# Fitting a minibinder to RimM

A tryptophan sits in the C-terminal tail of our target, the ribosome maturation factor RimM from Marinicella. That tail and the nearby strands form the site for an 83-residue minibinder. All structures and binding changes here are computer predictions, not laboratory measurements.

Target sequence: MTDELIAVGKVTGHFGVRGWLKVYSFTQPMENIANYPQWYVGGEVIKGIKAKRHGKTMVAYFKGCDNRAKSQPYIGQEICISAADLDQLPDGEYYWMQLIGLQVIDQHGQQLGTVQSLFETGANDVLVVKDEAGQEHLLPYEMENTVKEINLEAGTMIVDWQADSA

Starting binder: MLKNLEIYSINGHLFIKLENTFSDSILKEVEEYLQKNAEKFVKFKAIVVQFKDEDGDYLYLVFHIYEDENGKLKVELEEIIYR

Co-folded model of the target and the binder:
């Protein structure tokens, strides 16, 4: 039985005064989060979702949450879907949402941090890896060069990164 | 004035981290910096410049440098990415 939940985004704040919420989408393209009819937010089933792109972000409206007070409990919460709603990818290919949250370890066993987000560049996607001090380390997501191994069961990503002076 | 410019590259990607808060004037300074160094930077597949926005959150500018039909190097801002 596939009742496993996978985070596909995060509610990041209010959009306006009529209950709409800003959403950071982990999907690529970002609009794909709106294609999932069943969101789980803060452990709650959300039905009646309107979601659309607004500039470089997504915004969403949850049915019945028509002011800030009603939508406030969702701020800071992950947006999850059932894993069963994902199309299966070939071995060695991953959705961004599978990568977010992985512990990043270099080839020497040193922990670099946790994958916080990704973004597109027109070349390779960029991993944003946040360490315990809150610093961000930006790495290209490039299998076999920067990224050597992904182990979803262990929750780890092995990288070989050597920053050069430009 | 660009503050605490940290630059590194990994596998053909150039990353520039700034302590500046994003503004139109700082964007112009970044574009001028990239243009001044375009011959050195054109080799990179992508150039990512990290800033803080007015709210203290991170944002990322994605640039590319390419040679146009006349052989001139052009700096192009492709995308602004907000968190």
């Amino acid at each position: 039985m596939t009742d496993e939940l996978i985070a596909v985004g995060k509610v990041t704040g209010h959009f306006g005064v009529r209950g709409w919420l800003k959403v950071y989408s982990f999907t690529q393209p970002m609009e794909n989060i709106a294609n999932y009819p069943q969101w789980y937010v803060g452990g709650e089933v959300i039905k009646g979702i309107k979601a659309k792109r607004h500039g470089k972000t997504m915004v969403a409206y949850f049915k019945g949450c028509d002011n800030r007070a009603k939508s406030q409990p969702y701020i800071g919460q992950e947006i999850c879907i059932s894993a069963a709603d994902l199309d299966q990818l070939p071995d060695g290919e991953y959705y961004w949402m599978q990568l977010i949250g992985l512990q990043v370890i270099d080839q020497h066993g040193q922990q670099l941090g946790t994958v916080q987000s990704l973004f597109e560049t027109g070349a390779n996607d960029v991993l944003v890896v946040k360490d315990e001090a809150g610093q961000e380390h930006l790495l290209p997501y490039e299998m076999e060069n920067t990224v050597k191994e992904i182990n979803l069961e262990a929750g780890t990503m092995i990288v070989d990164w050597q920053a050069d002076s430009a | 004035m660009l503050k605490n410019l940290e630059i590194y590259s990994i596998n053909g990607h150039l990353f520039i981290k700034l302590e500046n808060t994003f503004s139109d004037s700082i964007l112009k300074e970044v574009e001028e910096y990239l243009q001044k160094n375009a011959e050195k930077f054109v080799k990179f597949k992508a150039i990512v410049v990290q800033f803080k926005d007015e709210d203290g959150d991170y944002l990322y500018l994605v640039f590319h440098i390419y040679e146009d039909e006349n052989g001139k190097l052009k700096v192009e801002l492709e995308e602004i990415i907000y968190r």

Binder strand 1 runs along the target's tail, near that tryptophan, W161. Strand 2 covers target V126, L138 and P140, while strands 3 to 5 face F119, T121 and E136. Every residue numbered above 100 belongs to the target, and every swap is in the binder. Each mutant is compared with the reference, the best design so far, which at first is the starting binder.

## The central sheet and its edges

If A46V/Q50K were the only difference from the reference, would binding stay the same? No, it is predicted to decrease. On strand 3, valine fits more closely against target T121 and A123 than alanine does, and K50 turns a hydrogen bond with E136 into a salt bridge. However, binder K17 loses its bond to the E136 backbone, which may offset these gains.

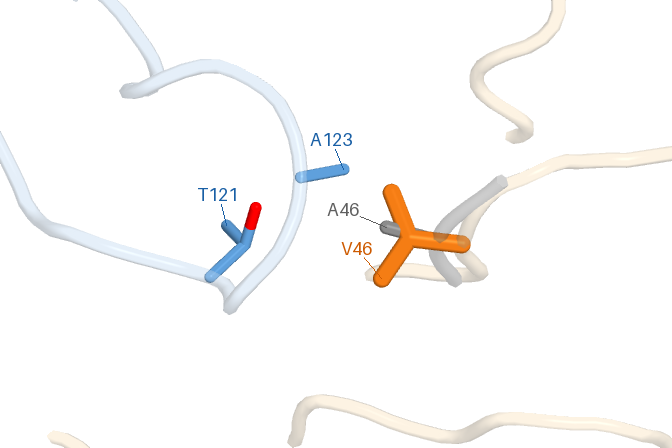
A46V beside target T121 and A123, with the old side chain gray, the new one orange and target residues blue. Here and below, any dashes link polar atoms that lie close in one sampled model; the text counts only contacts that most of the models share.

What's the binding outcome of I10E/Y58F/E79L? A large predicted reduction. The mutant cannot be placed reliably, so only the old contacts offer clues. I10 on strand 1 nestles against target L139, P140 and W161, Y58 on strand 4 touches E136, and E79 on strand 5 pairs with target K56. Putting a charge among nonpolar groups at position 10 is one plausible cost.

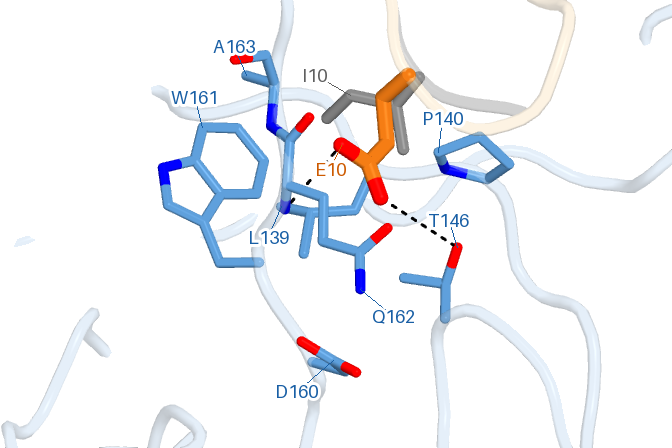
I10E among target L139, P140 and W161.

Does the K17H/V48L mutant lose affinity for the target? Yes, predicted affinity falls sharply, and no dependable complex emerges. Histidine on strand 2 may be too short to keep lysine's bond to the target E136 backbone. On strand 3, leucine may crowd F119 where valine fits.

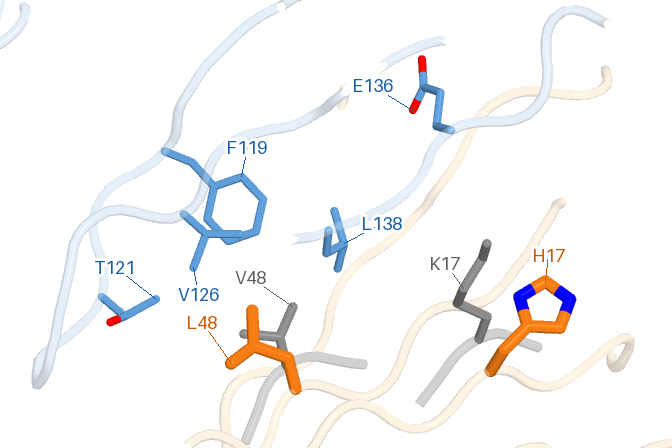
V48L and K17H with target F119, E136 and L138.

In what direction, if any, would K17R/I81M move binding? Downward, in the prediction. R17 keeps the bond to the target E136 backbone, and M81 on strand 5 touches F119 as isoleucine does. The cost may be indirect: binder Y8 loses its bond to the L138 backbone, and binder F15 loses touch with L139.

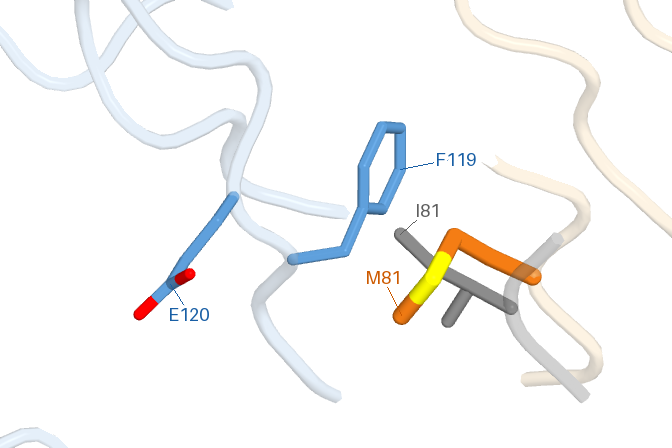
I81M beside target F119 and E120.

## The first hairpin and the binder's C terminus

Can you tell whether S9T/I10Q/H13F damages the interface? It does not: predicted binding improves, and this mutant becomes the reference. On strand 1, T9 keeps the backbone pairing with target D164 and adds contact with A166. Q10 trades some nonpolar contact for hydrogen bonds to T146 and the backbone of D160, Q162 and A163. On strand 2, F13 gives up histidine's bond to N124 but spreads across T121, A123, N124, V126 and P140. Both the amide and the nonpolar ring look suited to their surroundings, though no swap is tested alone.

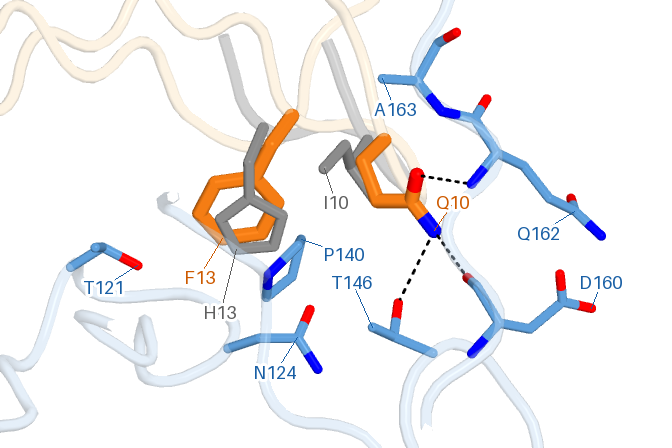
I10Q and H13F with target T121, N124, P140, T146 and Q162.

If N11G/R83Q were the only difference, would binding remain the same? No, it is expected to increase, and both swaps carry forward. In the hairpin loop, glycine gives up asparagine's hydrogen bonds to target E142 and N145, while binder Q10 gains contact with W161 and loses its bond to T146. At the binder's end, R83 only grazes target Y24 and K56, whereas Q83 bonds to S117 and the L118 backbone. An easier turn, a better anchored end, or both could explain the gain.

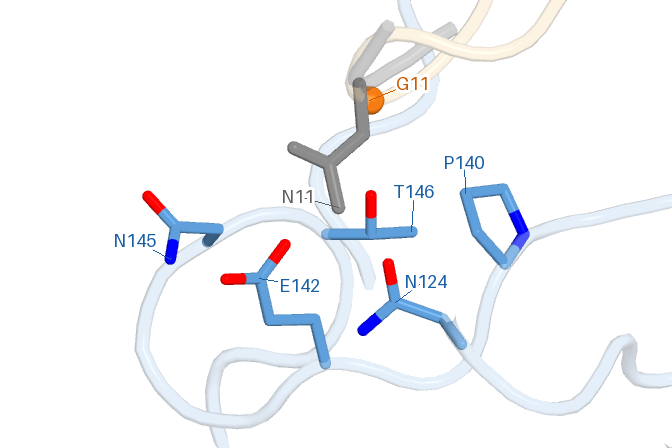
N11G near target P140, E142, N145 and T146.

What does Q10E/Y60W do to binding? It brings a steep predicted drop, with no trustworthy placement. Glutamate cannot donate hydrogen bonds to the target's tail backbone as glutamine can. On strand 4, Y60 lies against F119 and L138 and bonds to E136, a fit that bulkier tryptophan may not reproduce.

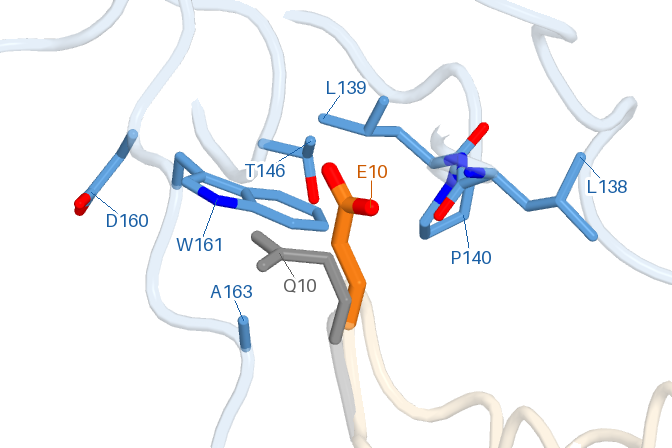
Q10E, laid onto the earlier design's pose, near target P140, D160 and W161.

Does V48T/Y60L/Q83E cost affinity? Yes, the computed loss is large, and the bound arrangement is uncertain. Threonine puts a polar group where V48 meets target F119, and leucine lacks the hydroxyl that Y60 offers E136. Glutamate replaces the amide that bonds to S117 and L118. Any of these could contribute.

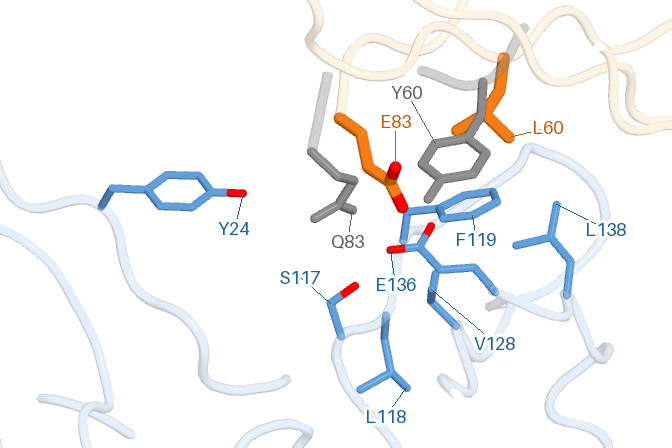
Q83E and Y60L with target S117, L118, F119 and E136.

Which way, if any, would T9S/G11K/Q83R move binding? Far downward, by prediction. S9 keeps its backbone pairing but loses target A166, and R83 leaves S117 and L118 for target Y24. K11 gains a hydrogen bond to N145 and a salt bridge to D160. These additions apparently cannot make up for the lost contacts, or perhaps for glycine's freedom in the turn.

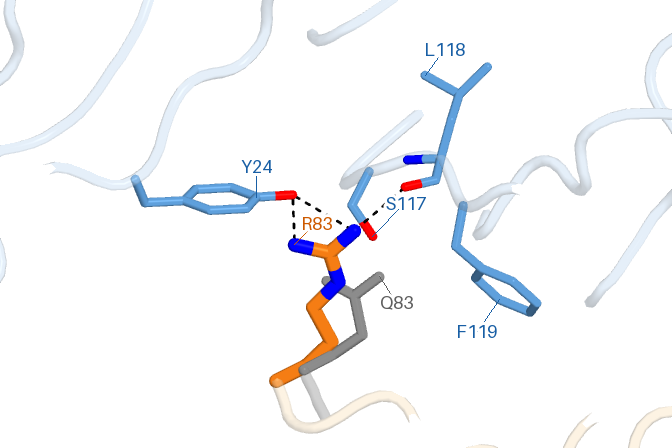
Q83R with target Y24, S117 and L118.

## Around target T121, N124 and P140

Can you tell whether Q10E/F15P/A46W harms the interface? Yes, modelled binding suffers badly, and the binder finds no convincing position. Besides changing the amide at position 10, this mutant removes the F15 ring from target V126, L138, L139 and P140. Proline may also disrupt strand 2, and tryptophan may not fit where A46 just brushes T121.

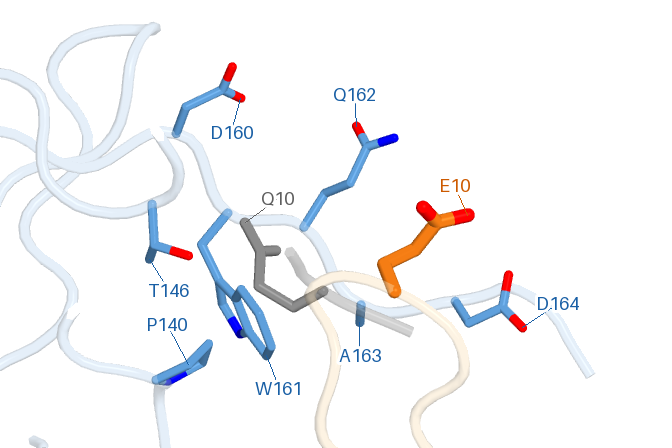
Q10E beside target P140, T146, D160 and W161.

With E6L/A46M as the only difference, would binding hold steady? No, it is predicted to fall a long way. Position 6 on strand 1 makes no lasting target contact with either side chain. M46 presses against T121, N124 and P140, and the binder sits differently, suggesting that the extra bulk displaces it.

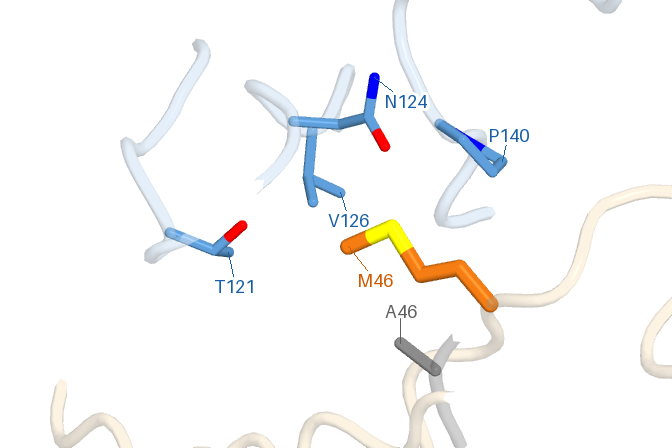
A46M among target T121, N124, V126 and P140.

What's the binding outcome of G11Q/F13L? A predicted reduction. Q11 adds hydrogen bonds to target E142 and T146, but L13 retains only N124 and P140 from phenylalanine's broad footprint. Binder K45 also loses its salt bridge to E142, and binder Q10 its bond to A163. The new loop bonds seem a poor trade for these losses.

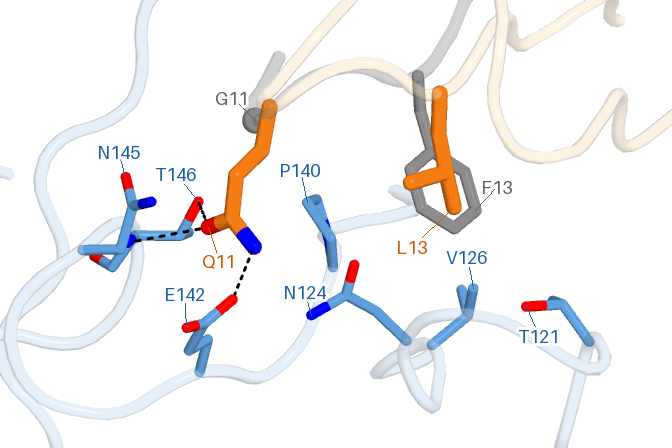
F13L and G11Q with target N124, V126, P140, E142 and T146.

Does the F13Y/Y58T/H64L mutant lose affinity? Yes, a great deal, in the prediction. Y13 bonds to target T121 and the N124 backbone but no longer touches A123. On strand 4, T58 hardly reaches E136, and L64 loses histidine's bond to the T121 backbone. Binder K17 and K45 also lose their bonds to E136 and N124, respectively, so the damage may be spread across the sheet.

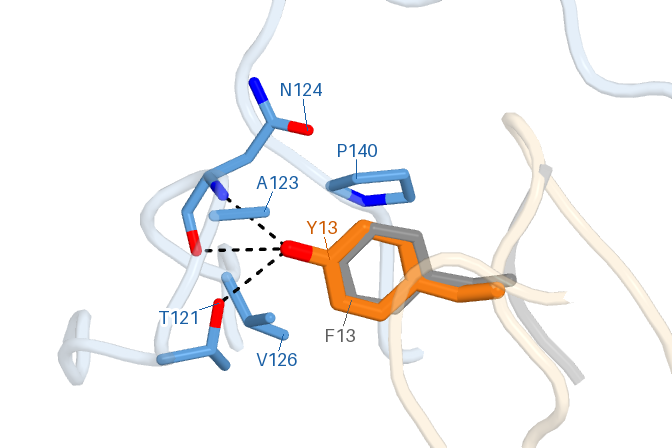
F13Y with target T121, A123, N124, V126 and P140.

In what direction would F13Y/H64R shift binding, if at all? The computed shift is downward. Y13 again bonds to target T121 and N124, R64 makes no stable replacement for histidine's bond, and binder K45 again loses its bond to N124. The drop is milder with Y58 intact, which hints that its contact with E136 matters, although position 64 differs too.

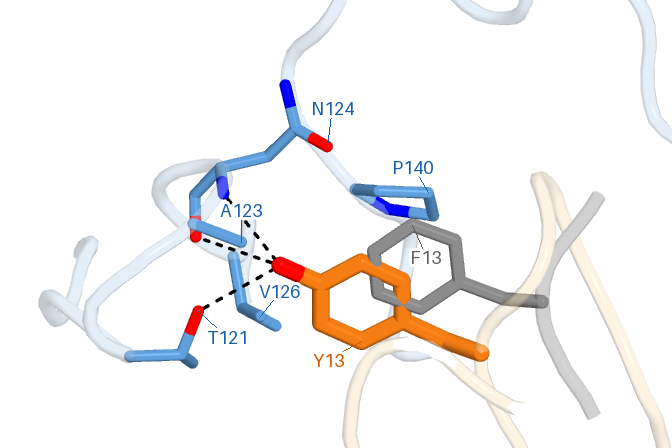
F13Y beside target T121, N124 and P140.

## The W161 patch and the charged rim

Can you tell whether Q10L/Q50R damages the interface? On the contrary, predicted binding benefits, making this the new reference. L10 exchanges glutamine's backbone bonds for close contact with target L139, P140, W161, Q162 and A163, a largely nonpolar setting that plausibly suits leucine. R50 turns a hydrogen bond with E136 into a salt bridge. Lysine forms that bridge too, in A46V/Q50K, so the bridge alone does not guarantee a gain.

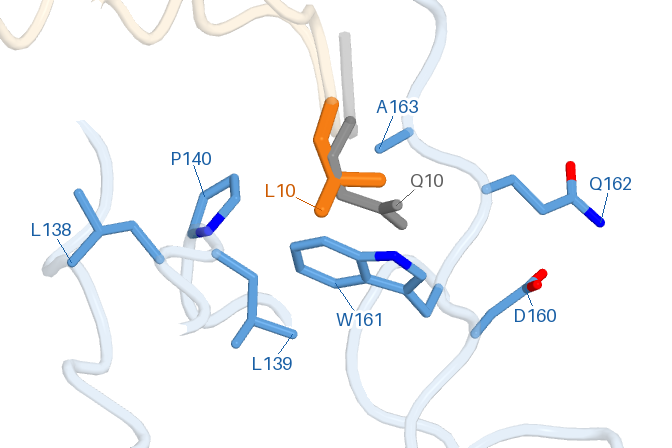
Q10L among target L139, P140, W161, Q162 and A163.

If only L10K/E79K changed, would binding remain the same? No, it is expected to decrease. K10 forms a salt bridge with target D160 and bonds to the tail backbone, but gives up L139 and W161. Position 79 switches its salt bridge from target K56 to E120. The new charge pairs may not repay the lost nonpolar contact.

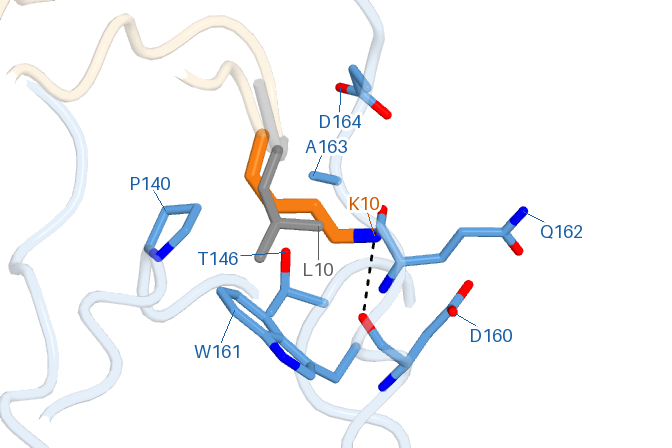
L10K with target P140, T146, D160 and W161.

What happens to binding with I7E/K17F/E39R? It drops heavily in the prediction, leaving no reliable view of the complex. In the reference, I7 on strand 1 pairs with the backbone of target A166 and rests against that residue. Glutamate may be repelled by this acidic tail, and phenylalanine cannot make K17's side-chain bond to E136. Binder E39, on the helix, has no persistent target contact to lose.

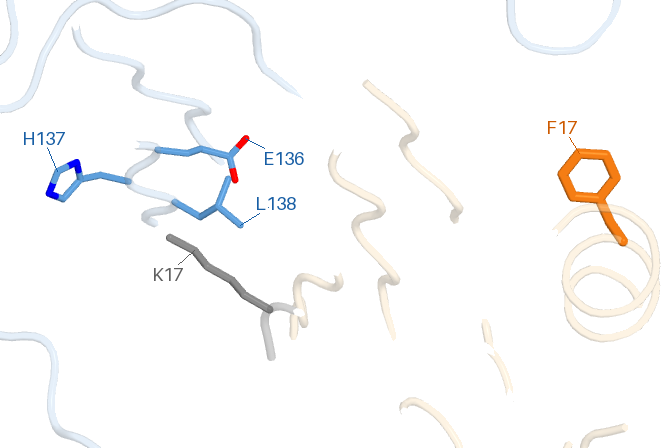
K17F, laid onto the earlier design's pose, beside target E136, H137 and L138.

Does the E67K/E79D mutant lose affinity? No, predicted affinity is about the same, and the reference stays as it is. Position 67 on strand 4 does not engage the target steadily before or after. Aspartate at 79 keeps the salt bridge to target K56, so the shorter acid seems sufficient.

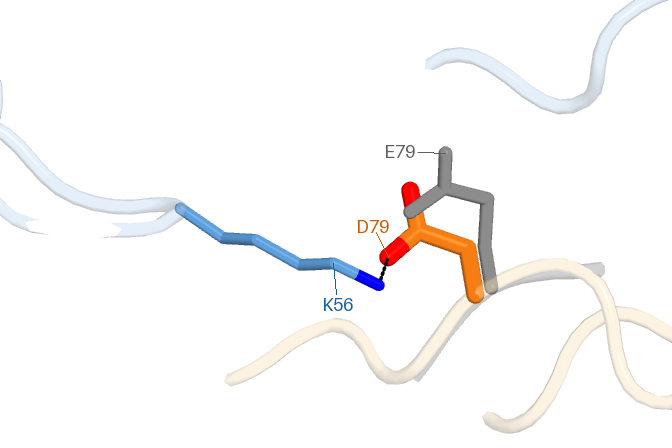
E79D beside target K56.

## What RimM wants from a binder

The best design overall carries S9T/I10L/N11G/H13F/Q50R/R83Q. Its predicted binding is far better than that of the starting binder, and its interface is modelled with confidence.

Final binder: MLKNLEIYTLGGFLFIKLENTFSDSILKEVEEYLQKNAEKFVKFKAIVVRFKDEDGDYLYLVFHIYEDENGKLKVELEEIIYQ

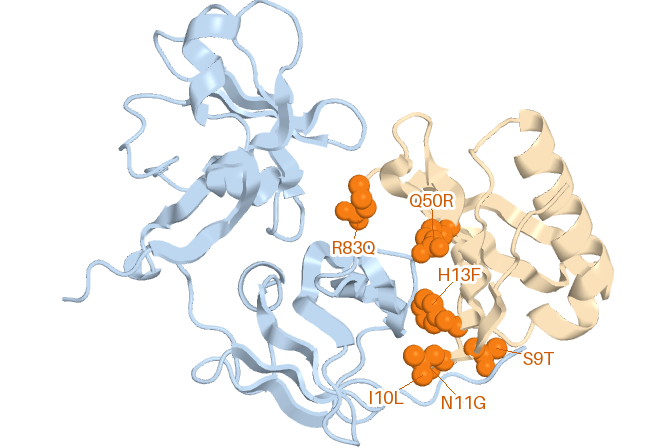
The final complex, with the target pale blue, the binder pale orange and side chains that differ from the start as orange spheres.

Because the swaps come in groups, preferences at single positions remain inferences. The predictions favor an edge strand that pairs with the target's tail through binder I7 and T9, with Y8 bonding to the L138 backbone. They favor an uncharged residue at 10 beside target P140 and W161: leucine in the best design, though glutamine also serves. Glycine follows in the turn, then phenylalanines at 13 and 15 cover the surface around target V126 and P140.

Across the sheet, the favored design sets binder V48, Y60, V62 and I81 against target F119, and surrounds target E136 with binder K17, R50, Y58 and Y60. Polar residues hold the rim: binder H64 bonds to target T121, binder Q83 to S117, and an acid at 79 pairs with target K56.

The predictions argue against either charge at 10, leucine or tyrosine at 13, and larger residues in place of alanine at 46. Every mutant that replaces binder K17, Y58, Y60 or H64 also has weaker predicted binding. Above all, avoid adding a hydrogen bond or salt bridge at the expense of a fit the binder already has.